Nanobody design against a Lysobacter response regulator

Target, a response regulator from Lysobacter: MRLLIVEDELPLAEVMAAGLEASGYHVWHTDNVSHAIALADEHRFDCAVLDVELGQQSGCEVADHLVAIKLPFFFATGAGDGAIPARLAAYSVLAKPFTLAKLVSFIERIATPQ

Starting nanobody, numbered sequentially along the chain: QVQLQESGGGLVQAGGSLRLSCAASGTDSIFILMGWYRQAPGKEREFVATISLVGRTNYADSVKGRFTISRDNAKNTVYLQMNSLKPEDTAVYYCAVATLEALLSSGGYYYWGQGTQVTVSS

Predicted structure:
Amino acid sequence: MRLLIVEDELPLAEVMAAGLEASGYHVWHTDNVSHAIALADEHRFDCAVLDVELGQQSGCEVADHLVAIKLPFFFATGAGDGAIPARLAAYSVLAKPFTLAKLVSFIERIATPQ
Amino acid sequence: QVQLQESGGGLVQAGGSLRLSCAASGTDSIFILMGWYRQAPGKEREFVATISLVGRTNYADSVKGRFTISRDNAKNTVYLQMNSLKPEDTAVYYCAVATLEALLSSGGYYYWGQGTQVTVSS
Repeated sequence: MRLLIVEDELPLAEVMAAGLEASGYHVWHTDNVSHAIALADEHRFDCAVLDVELGQQSGCEVADHLVAIKLPFFFATGAGDGAIPARLAAYSVLAKPFTLAKLVSFIERIATPQ
Repeated sequence: QVQLQESGGGLVQAGGSLRLSCAASGTDSIFILMGWYRQAPGKEREFVATISLVGRTNYADSVKGRFTISRDNAKNTVYLQMNSLKPEDTAVYYCAVATLEALLSSGGYYYWGQGTQVTVSS
């Protein structure tokens, strides 16, 4: 299973990727909107995990693209539901703080055929 | 409940080599990421190298080609082989480890060692 992680805090992204690799996933990560979109266009991912706050950018811009290409995703953020616009309110949110076990649980729910 | 034991620091002349070790222990802990950070006097702590449980490595540009990170998963021990040392490598080196149970939300997902001094003389 191929995963895209969009997270601007590099040490956090590395720990997430290491934990998911230990769980048997193949993981790519990036810290910005344009690279995330490029990776999603270049690769076949099974699920993406999006931080809503990417410095001065928003992970919601990535989400809009993923909706258009039908790539499953969820948000992983501490910004809460109020920071996600109404057009994206139906998508799942994993609230920080979370464990790697909870992260895996969300991925398995979202990435499976539905 | 993670404990870290660092060793291998010391004084070495420029061009020399040192090998750092950090043994991690903790009940029911799976150490998914192990690595090294360093802090020189008057500077912020900076990334040096990491190695994941599956062997994926990452290096700071300033050490790439000179330093090699490795781990022994049976001993839960990470090593940093430091070759072609420069005076600019002088710092306290900190072992950093993350477990499978890490709580991910802020800069508190690593356990840190006490640090070992590396001094490179010209």

None of these nanobodies was made or tested, and all structures and binding outcomes are computed predictions.

Trial 1. Is the Val54Tyr variant predicted to out-bind the working design, the best so far and at present the starting nanobody? Result: No, it falls far short and is dropped. Val54, in CDR2, rests against the target's Glu21. With tyrosine there, the nanobody has no reliable modelled position on the target. The bulky ring may not fit where the compact valine sits.

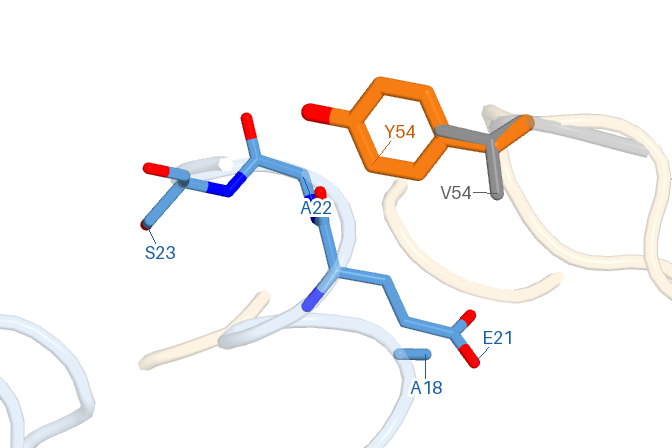
Val54Tyr overlaid on the earlier pose near target Glu21 and Ala22, with the old side chain gray, the new one orange and target residues blue. In every panel, a dashed line is a polar contact in that particular model; the discussion ignores those that don't recur across predictions.

Trial 2. Is the Leu104Val variant expected to be a poorer binder than the working design? Result: Yes, a far poorer one. Leu104, in CDR3, nestles among the target's Leu12, Val15, Phe98 and Leu100, and forms a backbone-to-backbone hydrogen bond with Phe98. The variant has no convincing bound arrangement. Valine is also hydrophobic, but it is shorter and probably cannot reach far enough into this nonpolar patch.

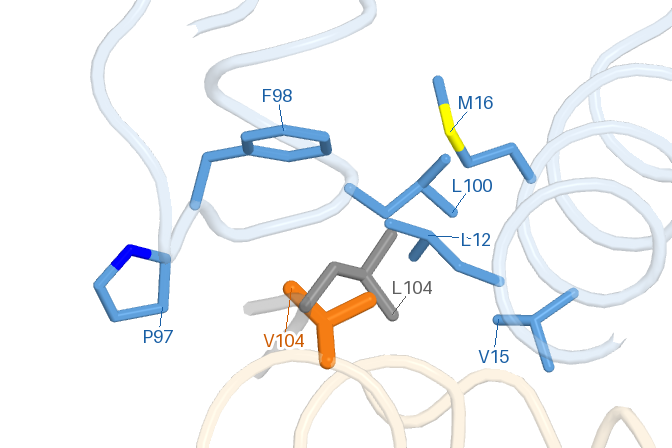
Leu104Val beside target Leu12, Val15, Phe98 and Leu100.

Trial 3. Is it true that Leu104Val together with Tyr110Phe would leave predicted binding unaffected? Result: No, it would drop sharply. Tyr110, in CDR3, leans on the target's Val15, and phenylalanine keeps its ring while removing the hydroxyl. Again the complex cannot be modelled with confidence. Leu104Val does as much alone, so this shows only that Tyr110Phe does not rescue it.

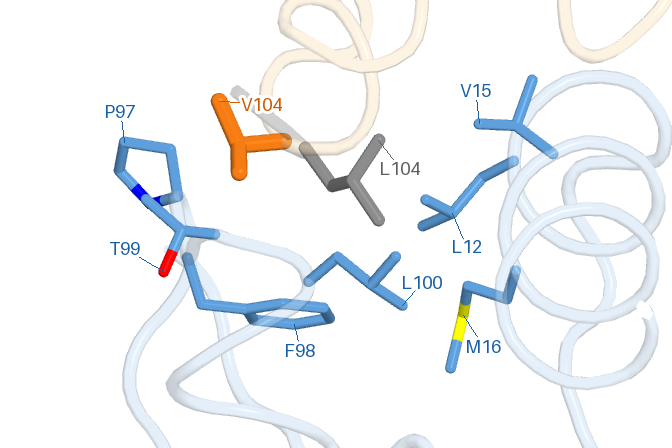
Leu104Val in the double variant, near target Leu12, Val15 and Phe98.

Trial 4. Can the Leu103Trp variant out-bind the working design in the prediction? Result: No, it falls well short. The nanobody's Leu103, in CDR3, lies against the target's loop residues Pro97 and Phe98. The tryptophan variant has no dependable placement. Its large double ring may disturb how CDR3 sits, including the neighboring Leu104.

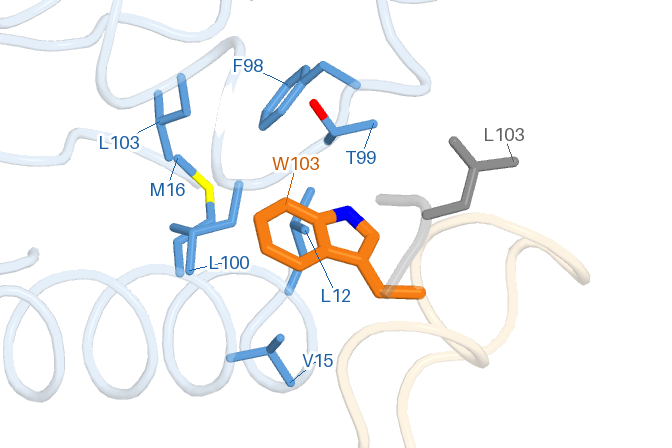
Leu103Trp near target Phe98, Thr99 and Leu100.

Trial 5. Is the Tyr109Phe variant predicted to be a poorer binder than the working design? Result: Yes, much poorer. Tyr109, in CDR3, hydrogen-bonds to the target's Glu9 and lays its ring against Pro11, Leu12 and Val15. No trustworthy binding geometry emerges with phenylalanine. Since only the hydroxyl is removed, its bond to the acidic Glu9 appears to be important.

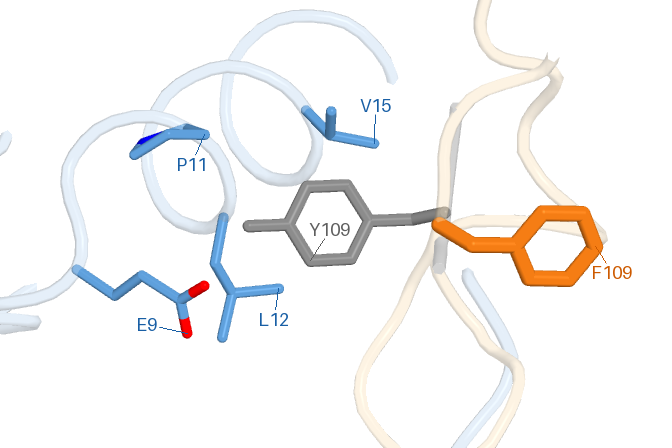
Tyr109Phe overlaid on the earlier pose beside target Glu9, Pro11, Leu12 and Val15.

Trial 6. Would Tyr109Asn leave computed binding unaffected? Result: No, it would fall steeply, and the nanobody's placement again becomes uncertain. Asparagine can donate a hydrogen bond, but it is probably too short to reach the target's Glu9 and has no ring to cover Pro11, Leu12 and Val15. Taken with the phenylalanine variant, this suggests that the position needs both ring and hydroxyl.

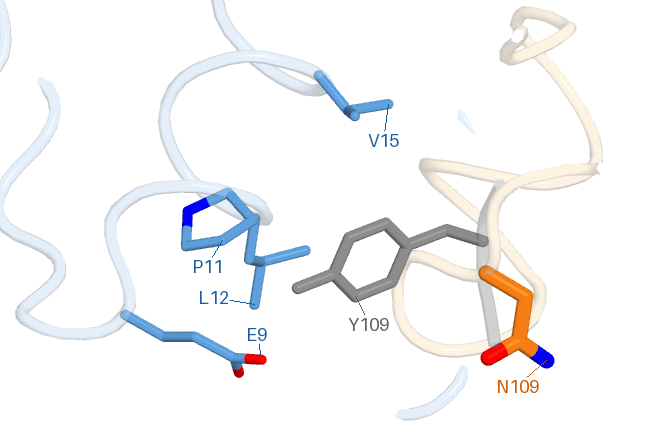
Tyr109Asn overlaid on the earlier pose near target Glu9, Pro11, Leu12 and Val15.

Trial 7. Is the Ser105Val variant expected to out-bind the working design? Result: Yes, and it becomes the new working design. Ser105, in CDR3, touches the target's Pro97, and valine keeps that same partner. The gain may come from a better chemical match, since valine's methyl groups suit the nonpolar proline ring more than a hydroxyl does.

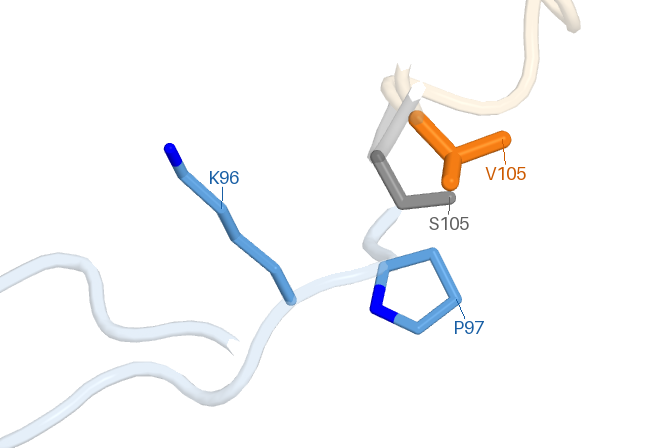
Ser105Val beside target Lys96 and Pro97.

Trial 8. Is the Leu100Ser variant a poorer binder than the working design, according to the prediction? Result: No, it is a better binder, and the mutation is carried forward. In the working design, the nanobody's Leu100, in CDR3, only grazes the target's Gly19 and Leu100. Serine keeps just a faint contact with the latter, while the nanobody's Leu104 loses touch with target Val15 and Leu100. These contacts do not explain the gain, though a small polar residue may suit a position that buries so little.

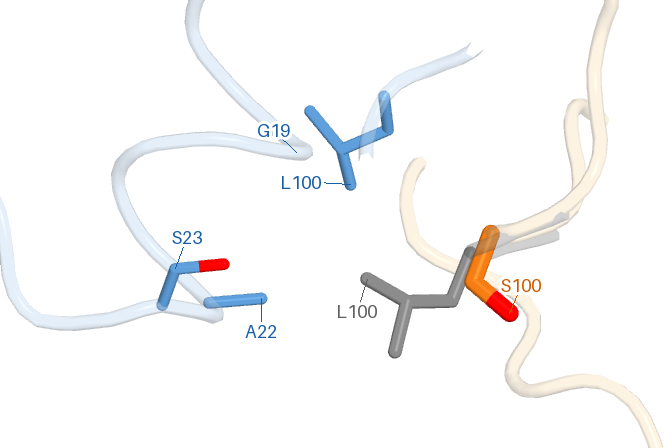
Leu100Ser near target Gly19, Ala22 and Leu100.

Trial 9. Is it true that Leu103Ile would leave predicted binding unaffected? Result: Yes, essentially unaffected, so the working design keeps leucine. The nanobody's Leu103 now only brushes the target's Phe98 and Thr99. Isoleucine brushes these and Pro97, and the neighboring Leu104 regains its contacts with target Val15 and Leu100. This peripheral position seems to accept a hydrophobic residue of the same size, although it does not accept tryptophan.

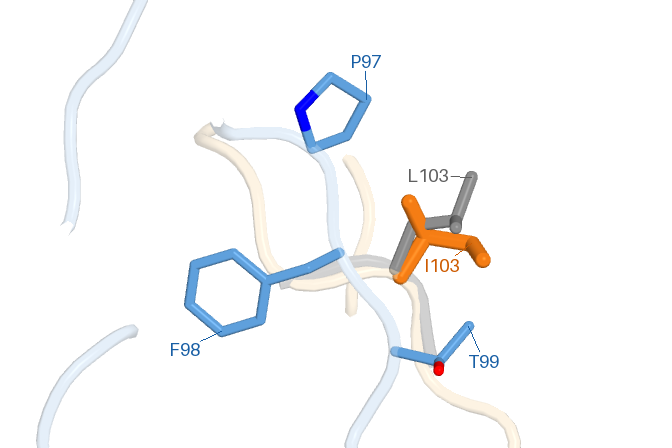
Leu103Ile beside target Pro97, Phe98 and Thr99.

Trial 10. Can a variant with Leu33Trp and Tyr109Arg out-bind the working design in the model? Result: No, it falls far short. Leu33, in CDR1, sits against Glu14, Val15 and Ala18 on the target's helix, while Tyr109 bonds to Glu9 and covers Pro11, Leu12 and Val15. The double variant has no credible bound position. Tryptophan could crowd the helix, and arginine, though able in principle to pair with Glu9, gives up the ring. Either or both could be responsible.

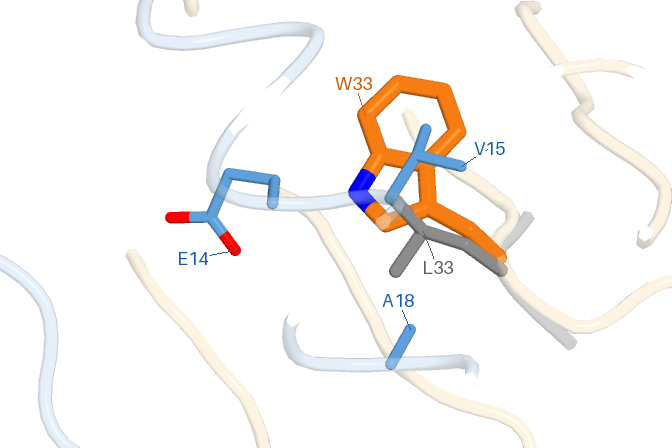
Leu33Trp beside target Glu14, Val15 and Ala18.

Trial 11. Is the Ile32His variant predicted to be a poorer binder than the working design? Result: Yes, by a wide margin. Ile32, in CDR1, covers the target's Ala18 and Gly19. Histidine keeps both contacts and also reaches Ala22, but the nanobody's Arg56 loses a salt bridge with target Glu14. A polar ring is probably a poor match for this nonpolar stretch of helix, even when it touches more of it.

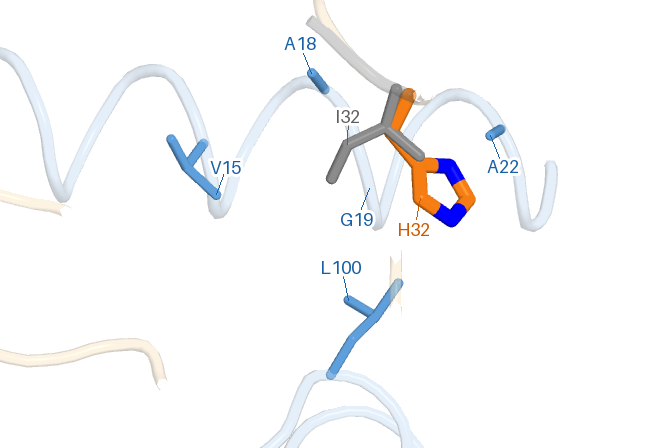
Ile32His against target Ala18, Gly19 and Ala22.

Trial 12. Would Ile32Leu leave expected binding unaffected? Result: No, it would drop. Leucine keeps the contact with the target's Gly19 but loses Ala18. The nanobody's Leu33 and Ala98 also lose target Val15, and its Leu104 loses Leu12, although its Leu103 gains Val15, Met16 and Leu100. Leucine and isoleucine have the same size and similar hydrophobicity, so shape seems to matter here, with isoleucine's branch near the backbone fitting the helix better.

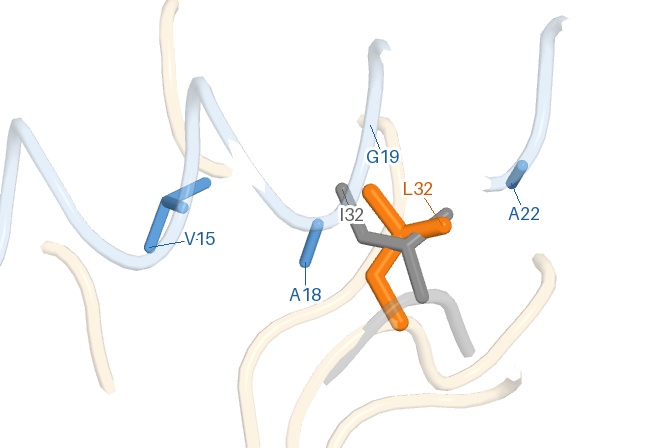
Ile32Leu near target Val15, Ala18 and Gly19.

Trial 13. Is a variant with Ala98Ile and Leu104Ile predicted to out-bind the working design? Result: No, it falls short. The nanobody's residue 98, in CDR3, touches the target's Val15 both before and after. Residue 104 keeps its packing and backbone bond with target Phe98, but trades Leu12 and Met16 for Val15, Thr99 and Leu100. Elsewhere, the nanobody gains contacts with Glu14, Ala18 and Ala22, but loses the Ser52 hydrogen bond to Glu21, the Arg56 salt bridge to Glu14 and the Leu33 contact with Val15. The interface appears to shift, and the cost cannot be assigned to either mutation alone.

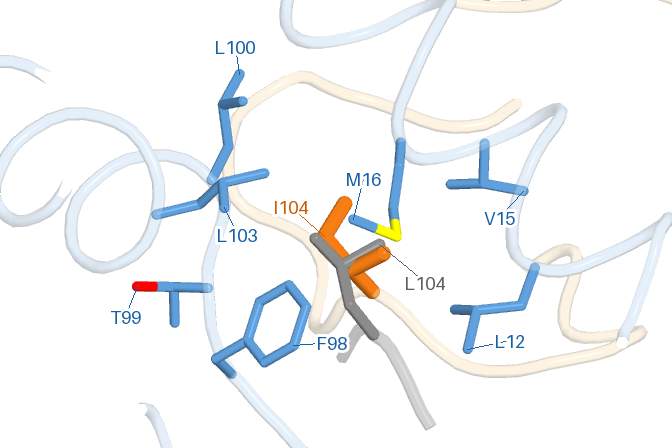
Leu104Ile among target Leu12, Val15, Met16, Phe98 and Leu100.

Trial 14. Is a variant with Ser52Thr and Leu104Phe expected to be a poorer binder than the working design? Result: No, it is a better binder, and both mutations join the working design. In CDR2, threonine preserves serine's hydrogen bond to the target's Glu21 and adds packing against Ala18 and Glu21. Phe104 retains the backbone bond and leucine's contacts with target Leu12, Met16 and Phe98, and extends to target Val15, Thr99, Leu100 and Leu103. The nanobody's Val105 also picks up Lys96. An added methyl group and a ring that fills the hydrophobic pocket could each help, but their effects are not separated.

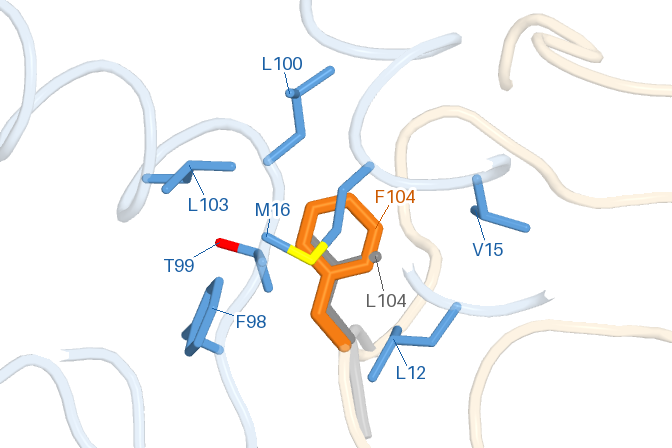
Leu104Phe among target Leu12, Val15, Met16, Phe98, Leu100 and Leu103.

Trial 15. Is it true that Val54Pro with Arg56Leu would leave modelled binding unaffected? Result: No, it would drop sharply. Both CDR2 residues engage the target's Glu21, Val54 by packing and Arg56 by a salt bridge. Proline makes no consistent contact, and uncharged leucine only skims Glu21. The nanobody's Thr52 also loses its hold on Ala18 and Glu21, and new contacts from its Leu103 to target Val15, Phe98 and Thr99 do not compensate. The missing charge, a loop reshaped by proline, or both may undo this part of the interface.

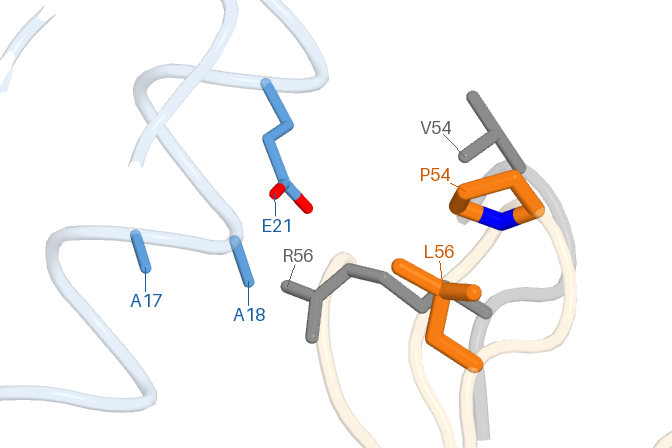
Val54Pro and Arg56Leu near target Ala17, Ala18 and Glu21.

Trial 16. Can the Ile32Arg variant out-bind the working design in the prediction? Result: No, it falls far short. Isoleucine lies over the target's Ala18 and Gly19, whereas the arginine variant cannot be placed reliably. These small, uncharged target residues offer nothing to pair with a long, charged side chain. As with histidine and leucine, the likely loss is isoleucine's close nonpolar fit.

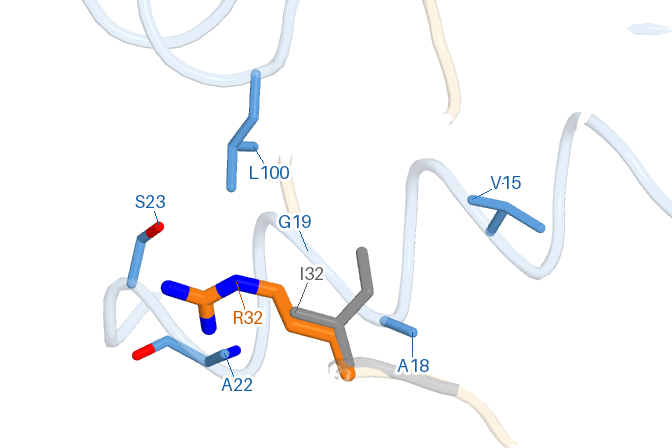
Ile32Arg overlaid on the earlier pose near target Ala18, Gly19 and Ala22.

Trial 17. Is the Phe104Gly variant predicted to be a poorer binder than the working design? Result: Yes, far poorer. Glycine gives up the ring's extensive packing and the backbone bond to the target's Phe98, leaving only glancing contacts with Leu12, Lys96 and Pro97. The nanobody's Ser106 loses its hydrogen bond to Glu9, and Thr52 and Val105 each lose some packing. Its Ser100 gains a backbone bond to target Leu100 and its Leu53 reaches Ala22, but these apparently cannot make up for an emptied pocket.

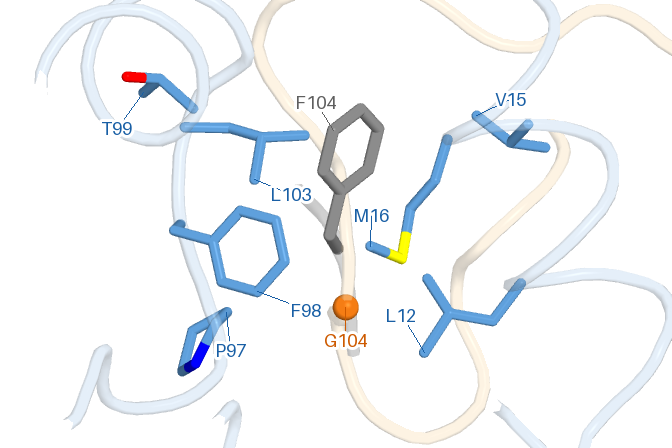
Phe104Gly near target Leu12, Val15, Met16, Pro97 and Phe98.

Trial 18. Would Ala98Phe leave computed binding unaffected? Result: No, it would fall steeply. Like alanine, the new ring touches only the target's Val15. The nanobody's Leu103 gains contact with target Phe98, but Ile32 loses Ala18, Thr52 loses its packing on Glu21, and Phe104 loses Thr99. The extra bulk may push neighboring loops off the target, which would also fit the earlier variant with isoleucine here.

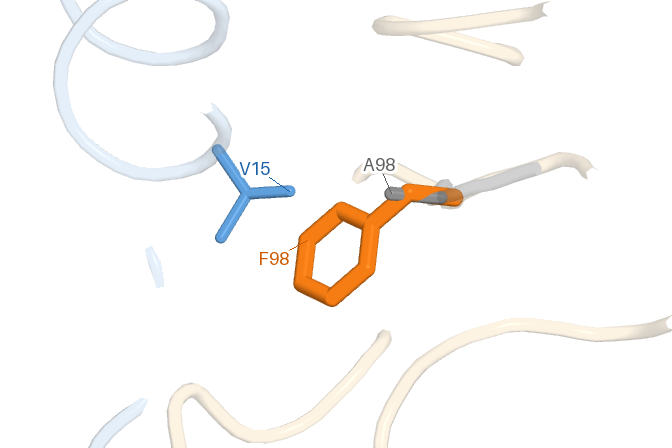
Ala98Phe beside target Val15.

The best design overall comes from trial 14 and carries Ser52Thr, Leu100Ser, Leu104Phe and Ser105Val. It is predicted to bind far better than the starting nanobody, with a confidently modelled interface.

Final nanobody: QVQLQESGGGLVQAGGSLRLSCAASGTDSIFILMGWYRQAPGKEREFVATITLVGRTNYADSVKGRFTISRDNAKNTVYLQMNSLKPEDTAVYYCAVATSEALFVSGGYYYWGQGTQVTVSS

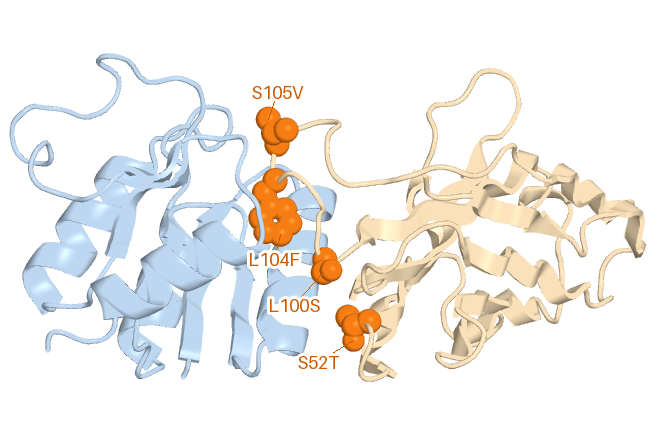
The whole final complex, with the target pale blue, the nanobody pale orange and the side chains that differ from the start as orange spheres.

For this target, the predictions favor a large hydrophobic side chain at nanobody position 104, filling the pocket lined by target Leu12, Val15, Met16, Phe98, Leu100 and Leu103 while keeping the backbone bond to Phe98. The best design uses phenylalanine. The predictions also favor tyrosine at 109, with its hydroxyl on target Glu9 and its ring over Pro11, Leu12 and Val15. Valine suits 105, against the target's Pro97, and serine is preferred to leucine at the lightly engaged position 100.

Along the target's helix, the favored nanobody has isoleucine at 32 over Ala18 and Gly19, with Leu33, a small Ala98 and Tyr110 gathered around Val15. Its Thr52, Val54 and Arg56 meet the target's Glu21 with a hydrogen bond, packing and a salt bridge, respectively. The predictions argue against shrinking nanobody residue 104, removing the ring or hydroxyl at 109, placing polar or charged side chains at 32, introducing bulky aromatics at 54, 98 or 103, and giving up the CDR2 contacts with Glu21.